Reading side-chain swaps in a nanobody against a 4,5-dioxygenase

Histidine is the signature residue of this site on a 4,5-dioxygenase from Bdellovibrionota, where several histidines cluster among strands, loops and helices. Every structure here is computed, and every verdict on binding is inferred from those models rather than measured.

Target sequence, possibly a single domain: MIFSSYHFHLYFSSHQMEIANALAAQIAEEFQLQVGRVWDRPVGPHPINSCQITVPYEKFESLASWLLVHRQGLDIFIHPEGEDDLVDHRDHIMWIGRSYDLKLDIFKK

Starting nanobody: EVQLVESGGGLVQAGESLRLSCAASGSSLEFDSMGWYRQPPGKQREGVAAIYFKDFPLYAESVKGRFAISKANAKNTVYLQMNSLRPEDTAVYYCKVSEFDISYWGQGTQVTVSS

Here is the predicted structure of the unmutated complex.
């Protein structure tokens, strides 16, 4: 048995704010997923505007496949919810679109 | 600095119930998620239940229908009600809270379910 989930982070610039809000709402509705606040500034390790989506293992494939064609130019940062934040954000990662340098220092003791 | 105080673990017989609690304290606390993981003897830690933004709960398949997660917003406290316990639920249970992808973990509390 596995309680396994992932974070998909929608990354966007300020001019994409309306698209990001609409996409986040569409994902929440169509996939019945938890969608966090849409941030208009960097928070945590994320270097630009972002929105977190929490994705159970069972919905990983369907959301990832859907985003390949429906992300509308937003970039997606994907990592698991594991035991070690640094490992999760540095090593166990996937990008759809452009990649970014994360603020990983926040995870170092 | 975030501090987590876990309580409610113990030894029980199969079929009985326990309620775990975890109170979070520290400066400026607005958590994206609060939840529970467990580590059975000799196994990897696994997710059990979590509450996310807008009180959205997620449960591991093995505990659906038996466990219920809830929180008291005024106290920054998350609860795990564990009903119909089985020997397989024996594990160290860890509280986890997250803010901006930074995870904070409790020290764990032992739950032992005898047959």
């Amino acid at each position: 048995m596995i309680f396994s989930s992932y974070h998909f982070h929608l990354y966007f610039s300020s001019h994409q704010m309306e698209i990001a809000n609409a996409l986040a709402a569409q994902i929440a509705e169509e996939f019945q997923l938890q969608v966090g606040r849409v941030w208009d500034r960097p928070v945590g390790p994320h270097p630009i505007n972002s929105c977190q989506i929490t994705v159970p293992y069972e919905k990983f494939e369907s959301l990832a496949s859907w985003l390949l064609v429906h992300r509308q130019g937003l970039d997606i940062f994907i990592h698991p919810e594991g035991e070690d934040d640094l490992v999760d954000h540095r090593d166990h990662i996937m990008w759809i679109g452009r990649s970014y340098d994360l603020k990983l220092d926040i995870f170092k003791k | 600095e975030v501090q987590l105080v876990e309580s409610g673990g113990g030894l029980v017989q199969a079929g009985e119930s326990l309620r775990l609690s975890c109170a979070a304290s520290g400066s400026s606390l607005e958590f994206d998620s609060m939840g529970w993981y467990r580590q059975p003897p000799g196994k990897q830690r696994e997710g059990v239940a979590a509450i996310y933004f807008k009180d959205f709960p997620l449960y591991a398949e093995s505990v659906k229908g038996r466990f219920a997660i809830s929180k008291a917003n005024a106290k920054n406290t998350v609860y795990l009600q564990m009903n119909s316990l089985r020997p397989e639920d024996t594990a160290v249970y860890y509280c986890k809270v997250s803010e901006f992808d930074i995870s904070y973990w409790g020290q764990g509390t032992q739950v032992t379910v005898s047959s």

Numbering runs sequentially along each chain, not by an antibody scheme. The nanobody's CDR3 loop reaches the histidines, while CDR2 lies against target L33 to G36 and T54. Each step is compared with the parent sequence, the best design so far. Residues belong to the nanobody unless marked as the target's.

Step 1. What does F100A do in CDR3?

Prediction: The modelled interface holds about level, and the parent stays. The phenylalanine covers target W39, V43 and G44, whereas alanine reaches only V43. The ring's extra coverage appears dispensable.

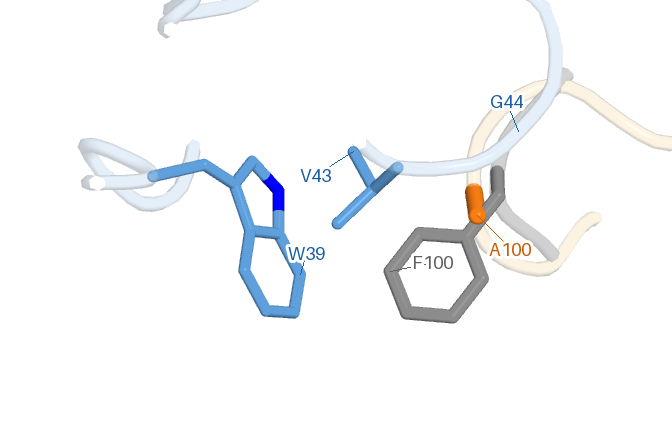
F100A beside target W39, V43 and G44, with the old side chain gray, the new one orange and target residues blue. Dashes in these pictures mark polar contacts in a single prediction; the text follows the consensus of the predictions, so the two can differ.

Step 2. How does A50S+F56M+S103K fare?

Prediction: This is a far poorer predicted binder, with no reliable placement, and is dropped. In the parent, CDR2's A50 makes no lasting contact and F56 rests against target L33 and Q34. CDR3's S103 hydrogen-bonds to target D85 through backbone and side chain. Lysine may be too long there despite its complementary charge, but any of the swaps could contribute.

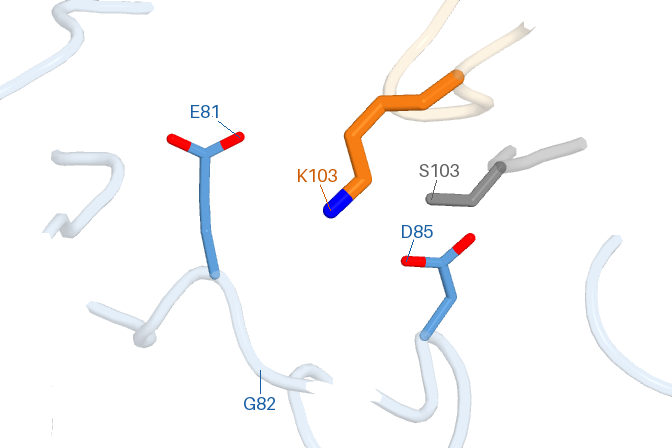
S103K with target E81, G82 and D85.

Step 3. What follows from E30P in CDR1?

Prediction: There is no clear gain or loss, so the parent remains. Neither glutamate nor proline keeps a contact with the target, although F100 slips off target G44.

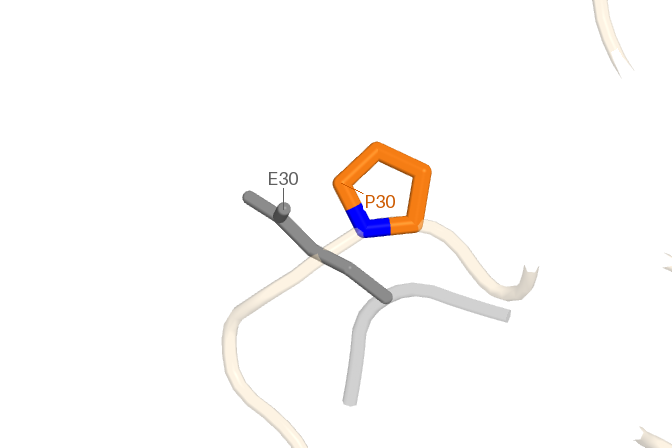
E30P, with no target residue near enough to draw.

Step 4. What about E30P+F100A+I102V?

Prediction: The modelled interface improves, and this becomes the parent. P30 now lies against target R37, A100 keeps only target V43, and CDR3's V102 retains isoleucine's hydrophobic contacts with target I106 and F107. D101 settles against target H9 and H46 while easing off H89. Smaller neighbours may help that aspartate seat itself. E30P and F100A were each neutral alone, but I102V is not isolated, so the credit stays with the combination.

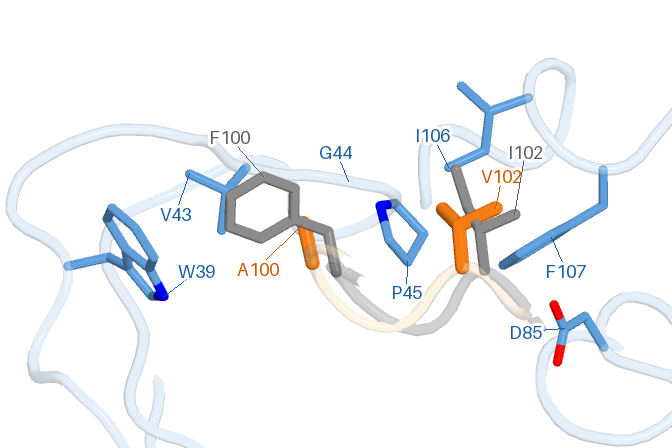
F100A and I102V with target W39, V43, P45, I106 and F107.

Step 5. What does E99L bring to CDR3?

Prediction: It scores about even with the parent and is not kept. Glutamate has no stable partner, and leucine only grazes target R37. P30 trades its packing against that arginine for a backbone hydrogen bond, and D101 again leans on target H89, with no net benefit.

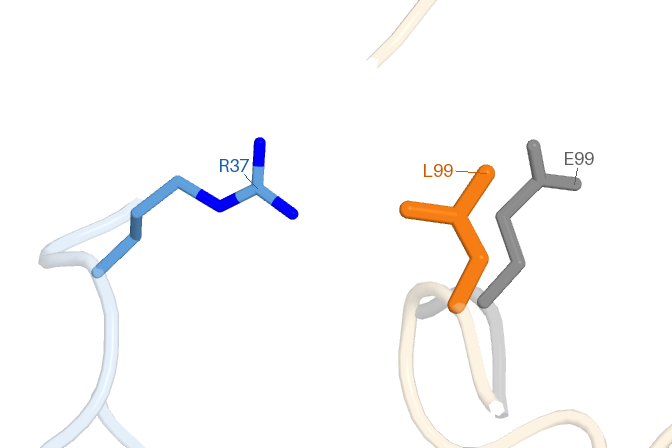
E99L near target R37.

Step 6. How does F31Q+K54L+V102Y compare?

Prediction: A large predicted loss rules it out, and its position on the target is uncertain. In the parent, CDR1's F31 skims target R37, CDR2's K54 has no regular partner, and V102 fits against target I106 and F107. Tyrosine could crowd that hydrophobic spot, though it is not tested alone.

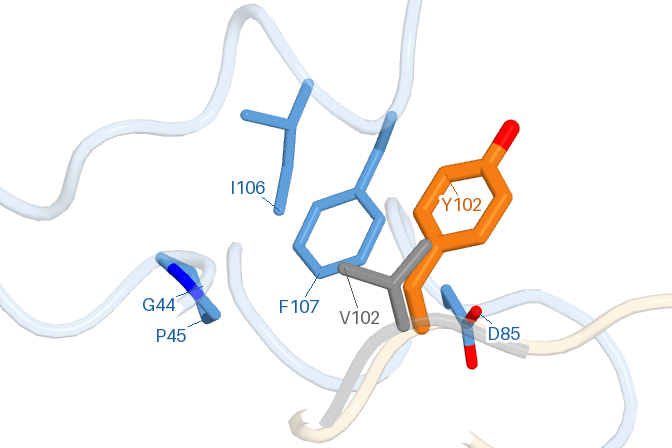
V102Y with target P45, D85, I106 and F107.

Step 7. What happens with Y52F in CDR2?

Prediction: The design scores below the parent and is set aside. Both rings lie against target Q34 and T54, while P30 loses target R37. The missing hydroxyl may matter, since it can hydrogen-bond to target E81, as in the starting model. That bond is not evident in this parent, however, so the contacts explain the loss only partly.

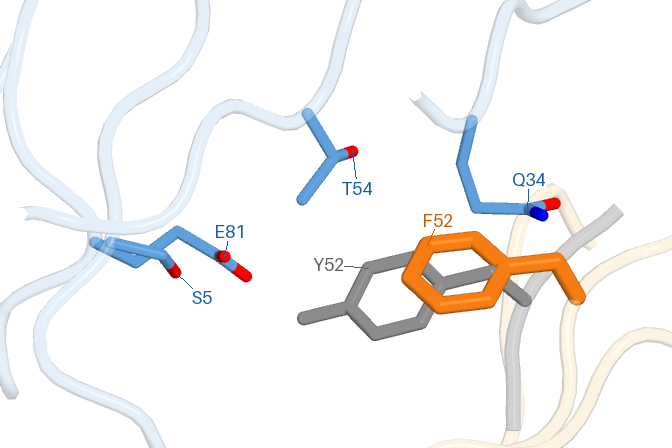
Y52F with target S5, Q34, T54 and E81.

Step 8. Where does P30D+V102F+S103K lead?

Prediction: The modelled interface deteriorates sharply, leaving no trustworthy arrangement, and the parent stands. The replaced residues touch target R37, I106, F107 and D85. As in steps 2 and 6, a larger side chain at 102 or 103 accompanies the loss, suggesting limited room in this part of CDR3.

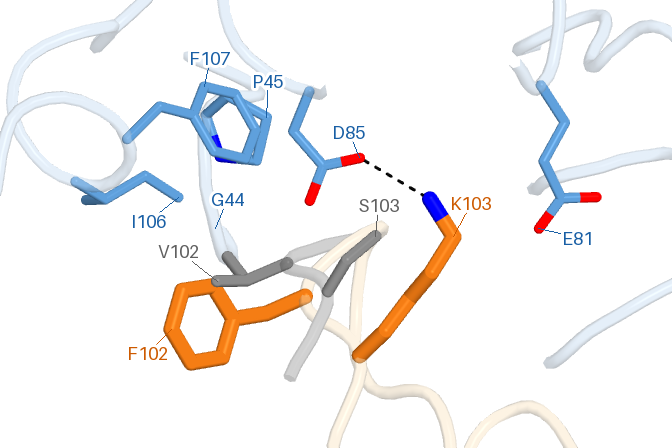
V102F and S103K with target E81, D85, I106 and F107.

Step 9. What comes of P30E+K54G+A100F?

Prediction: Predicted binding is essentially unchanged, and the swaps are not adopted. E30 gives up target R37, position 54 still has no partner, and F100 adds target W39 to V43. Y52 gains packing with target E81, but F53 leaves target R37 and D101 fits less closely against target H9 and H46. These changes may cancel.

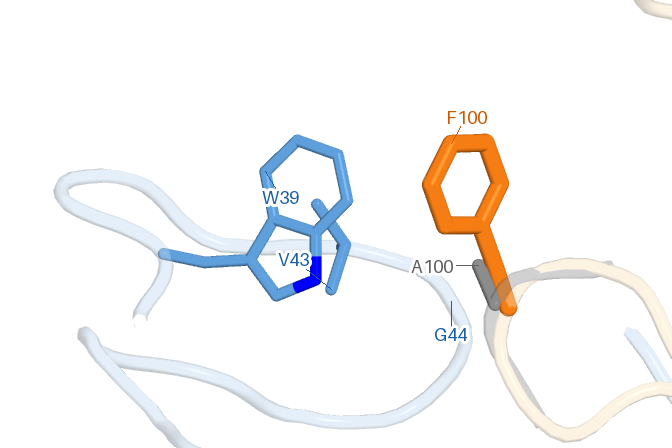
A100F with target W39, V43 and G44.

Step 10. What is the effect of P57T in CDR2?

Prediction: The result is a near tie, and proline stays. Neither residue engages the target steadily, which fits the lack of effect.

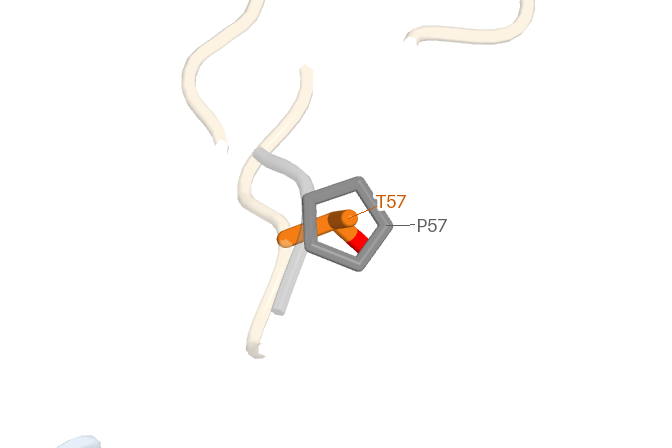
P57T, with no target residue within drawing range.

Step 11. How does L29V+Y52F+D101Y turn out?

Prediction: It scores far below the parent, cannot be placed with confidence, and is discarded. In the parent, CDR1's L29 brushes target W39 and R41, Y52 meets target Q34 and T54, and D101 hydrogen-bonds to target H7, H9, H46, H79 and H89. A bulky, neutral tyrosine is unlikely to replace a compact carboxylate among those histidines, although Y52F already carries a cost.

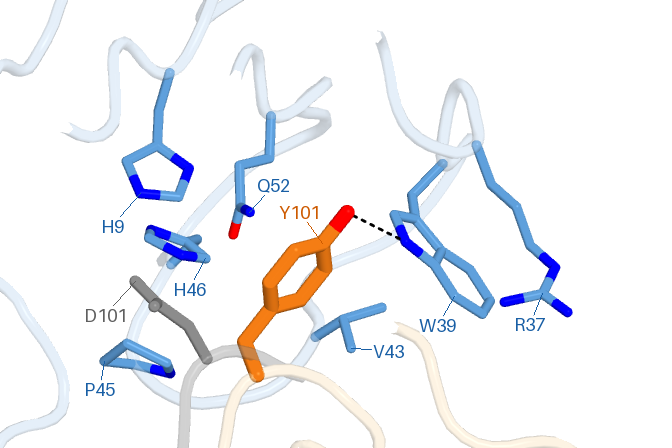
D101Y with target H9, W39, P45 and H46.

Step 12. What does P30V+D32M+S103A do?

Prediction: The predicted loss is large, and the parent is retained. The nanobody shifts, with V30 losing target R37 and A103 losing the hydrogen bonds to target D85. In CDR1, D32 only skims target Q52, while M32 makes a backbone hydrogen bond to target Q34. E99 gains a salt bridge to target R37, but F53 and F56 shed contacts. The new pairings apparently cannot compensate.

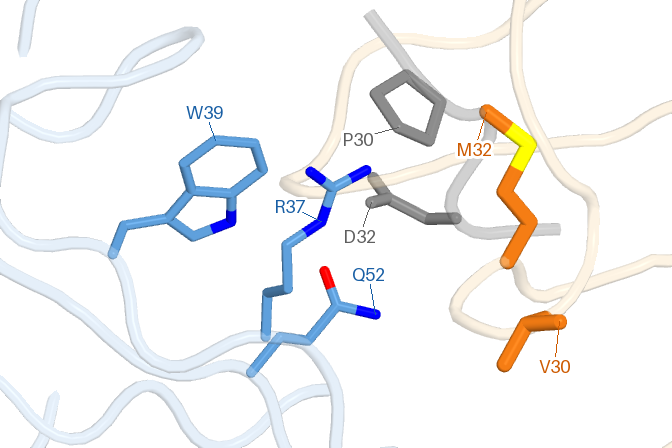
D32M and P30V with target R37, W39 and Q52.

Step 13. And L29W+D101T+S103K?

Prediction: This is a much poorer predicted binder, with no dependable docked model, and it goes no further. Tryptophan adds bulk where leucine lightly meets target W39 and R41. Threonine removes the charge facing the target histidines, and lysine replaces the small partner of target D85. Disturbing both polar anchors is a plausible cause.

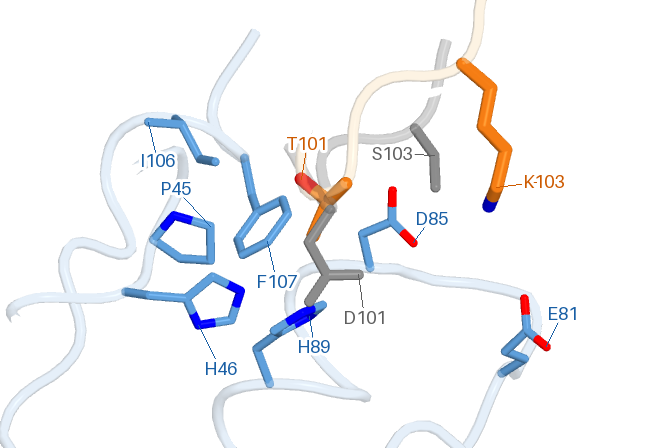
D101T and S103K with target H46, E81, D85 and H89.

Step 14. What results from F53L+F56W+E99L?

Prediction: It is a better predicted binder and becomes the parent. In CDR2, L53 keeps target R37 but releases G36, while the broader W56 ring extends from target Q34 to Q32. L99 grazes target R37, P30 bonds to that arginine through its backbone, and D101 regains packing with target H89. E99L alone produced those same changes without a gain, so the CDR2 pair probably contributes.

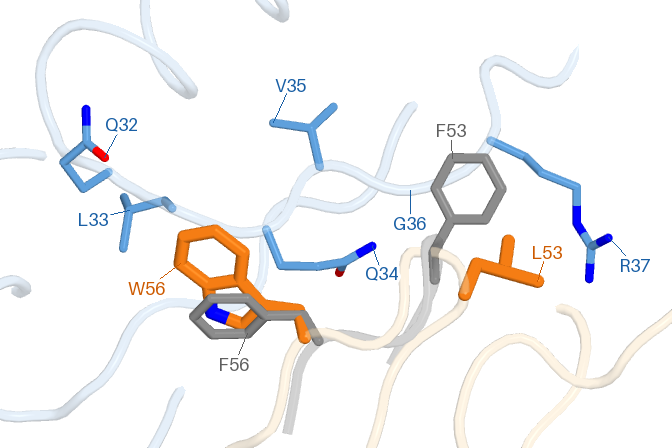
F53L and F56W with target Q32, Q34, G36 and R37.

Step 15. How does P30V+F31I+Y52R perform?

Prediction: The modelled interface deteriorates greatly, and the swaps are rejected. V30 and I31 both lose target R37. Like tyrosine, R52 touches target T54, but it leaves Q34, hydrogen-bonds to S5 and forms a salt bridge with E81. The nanobody moves, bringing framework Y37 and CDR2's A50 onto target F3, while D32 and L53 lose target R37 and W56 loses target Q34. An attractive charge pair need not repay a disrupted fit.

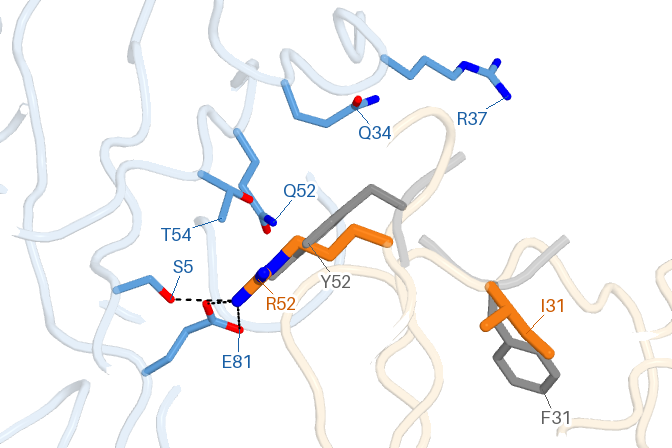
Y52R and F31I with target S5, Q34, R37, T54 and E81.

Step 16. What does K54G do in CDR2?

Prediction: A predicted gain makes this the parent. Lysine only brushes target V35 and glycine has no lasting contact, but neighbouring L53 gains a backbone hydrogen bond to target Q34. Glycine's flexibility may let the loop settle. The same swap was part of a neutral set in step 9, so its benefit may depend on the surrounding residues.

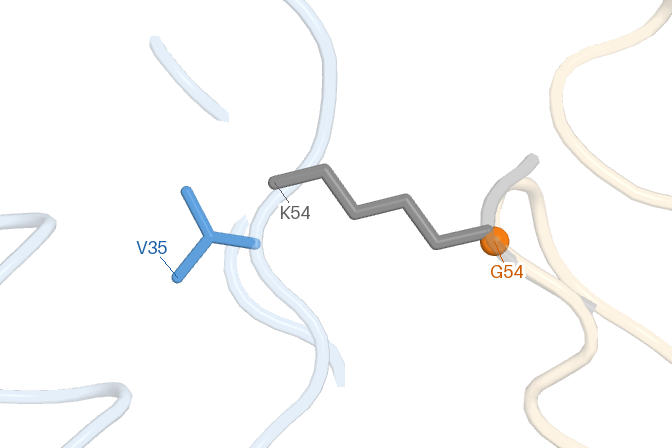
K54G near target V35.

Step 17. What follows from P30F+L53E+L58P?

Prediction: It scores far below the parent, which stays. F30 keeps the backbone bond to target R37. E53 forms a salt bridge with that arginine but gives up leucine's packing there and the backbone bond to target Q34. P58 loses target P56, W56 leaves target L33, and framework W105 leaves target E83. Proline may distort CDR2, though no single swap can be blamed.

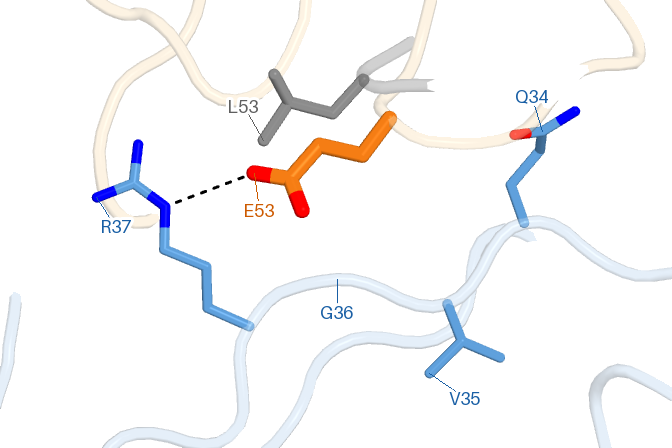
L53E with target Q34, V35, G36 and R37.

The best design comes from step 16 and carries E30P+F53L+K54G+F56W+E99L+F100A+I102V. It is a far better predicted binder than the start, with a confidently modelled interface.

Final sequence: EVQLVESGGGLVQAGESLRLSCAASGSSLPFDSMGWYRQPPGKQREGVAAIYLGDWPLYAESVKGRFAISKANAKNTVYLQMNSLRPEDTAVYYCKVSLADVSYWGQGTQVTVSS

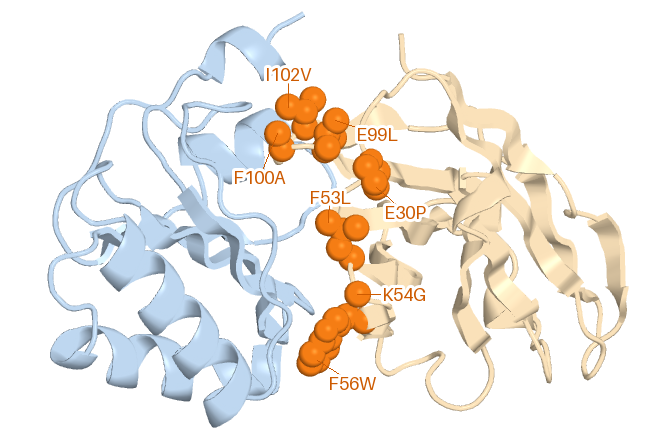
The final complex, with the target pale blue, the nanobody pale orange and side chains that differ from the start as orange spheres.

The predictions favor a compact CDR3: aspartate at 101 for the target histidines, a modest hydrophobic residue at 102 against target I106, and serine at 103 for target D85. Alanine suffices at 100. In CDR2 they favor tyrosine at 52 by target T54 and E81, leucine at 53 beside a flexible glycine at 54, tryptophan at 56 over target Q32 to Q34, and leucine at 58 against target P56. In CDR1, P30's backbone and D32's charge hold target R37.

They disfavor phenylalanine at 52 and, on evidence from combined swaps only, aromatics at 102, lysine or alanine at 103, replacing D101, and salt bridges gained at the expense of existing packing and hydrogen bonds.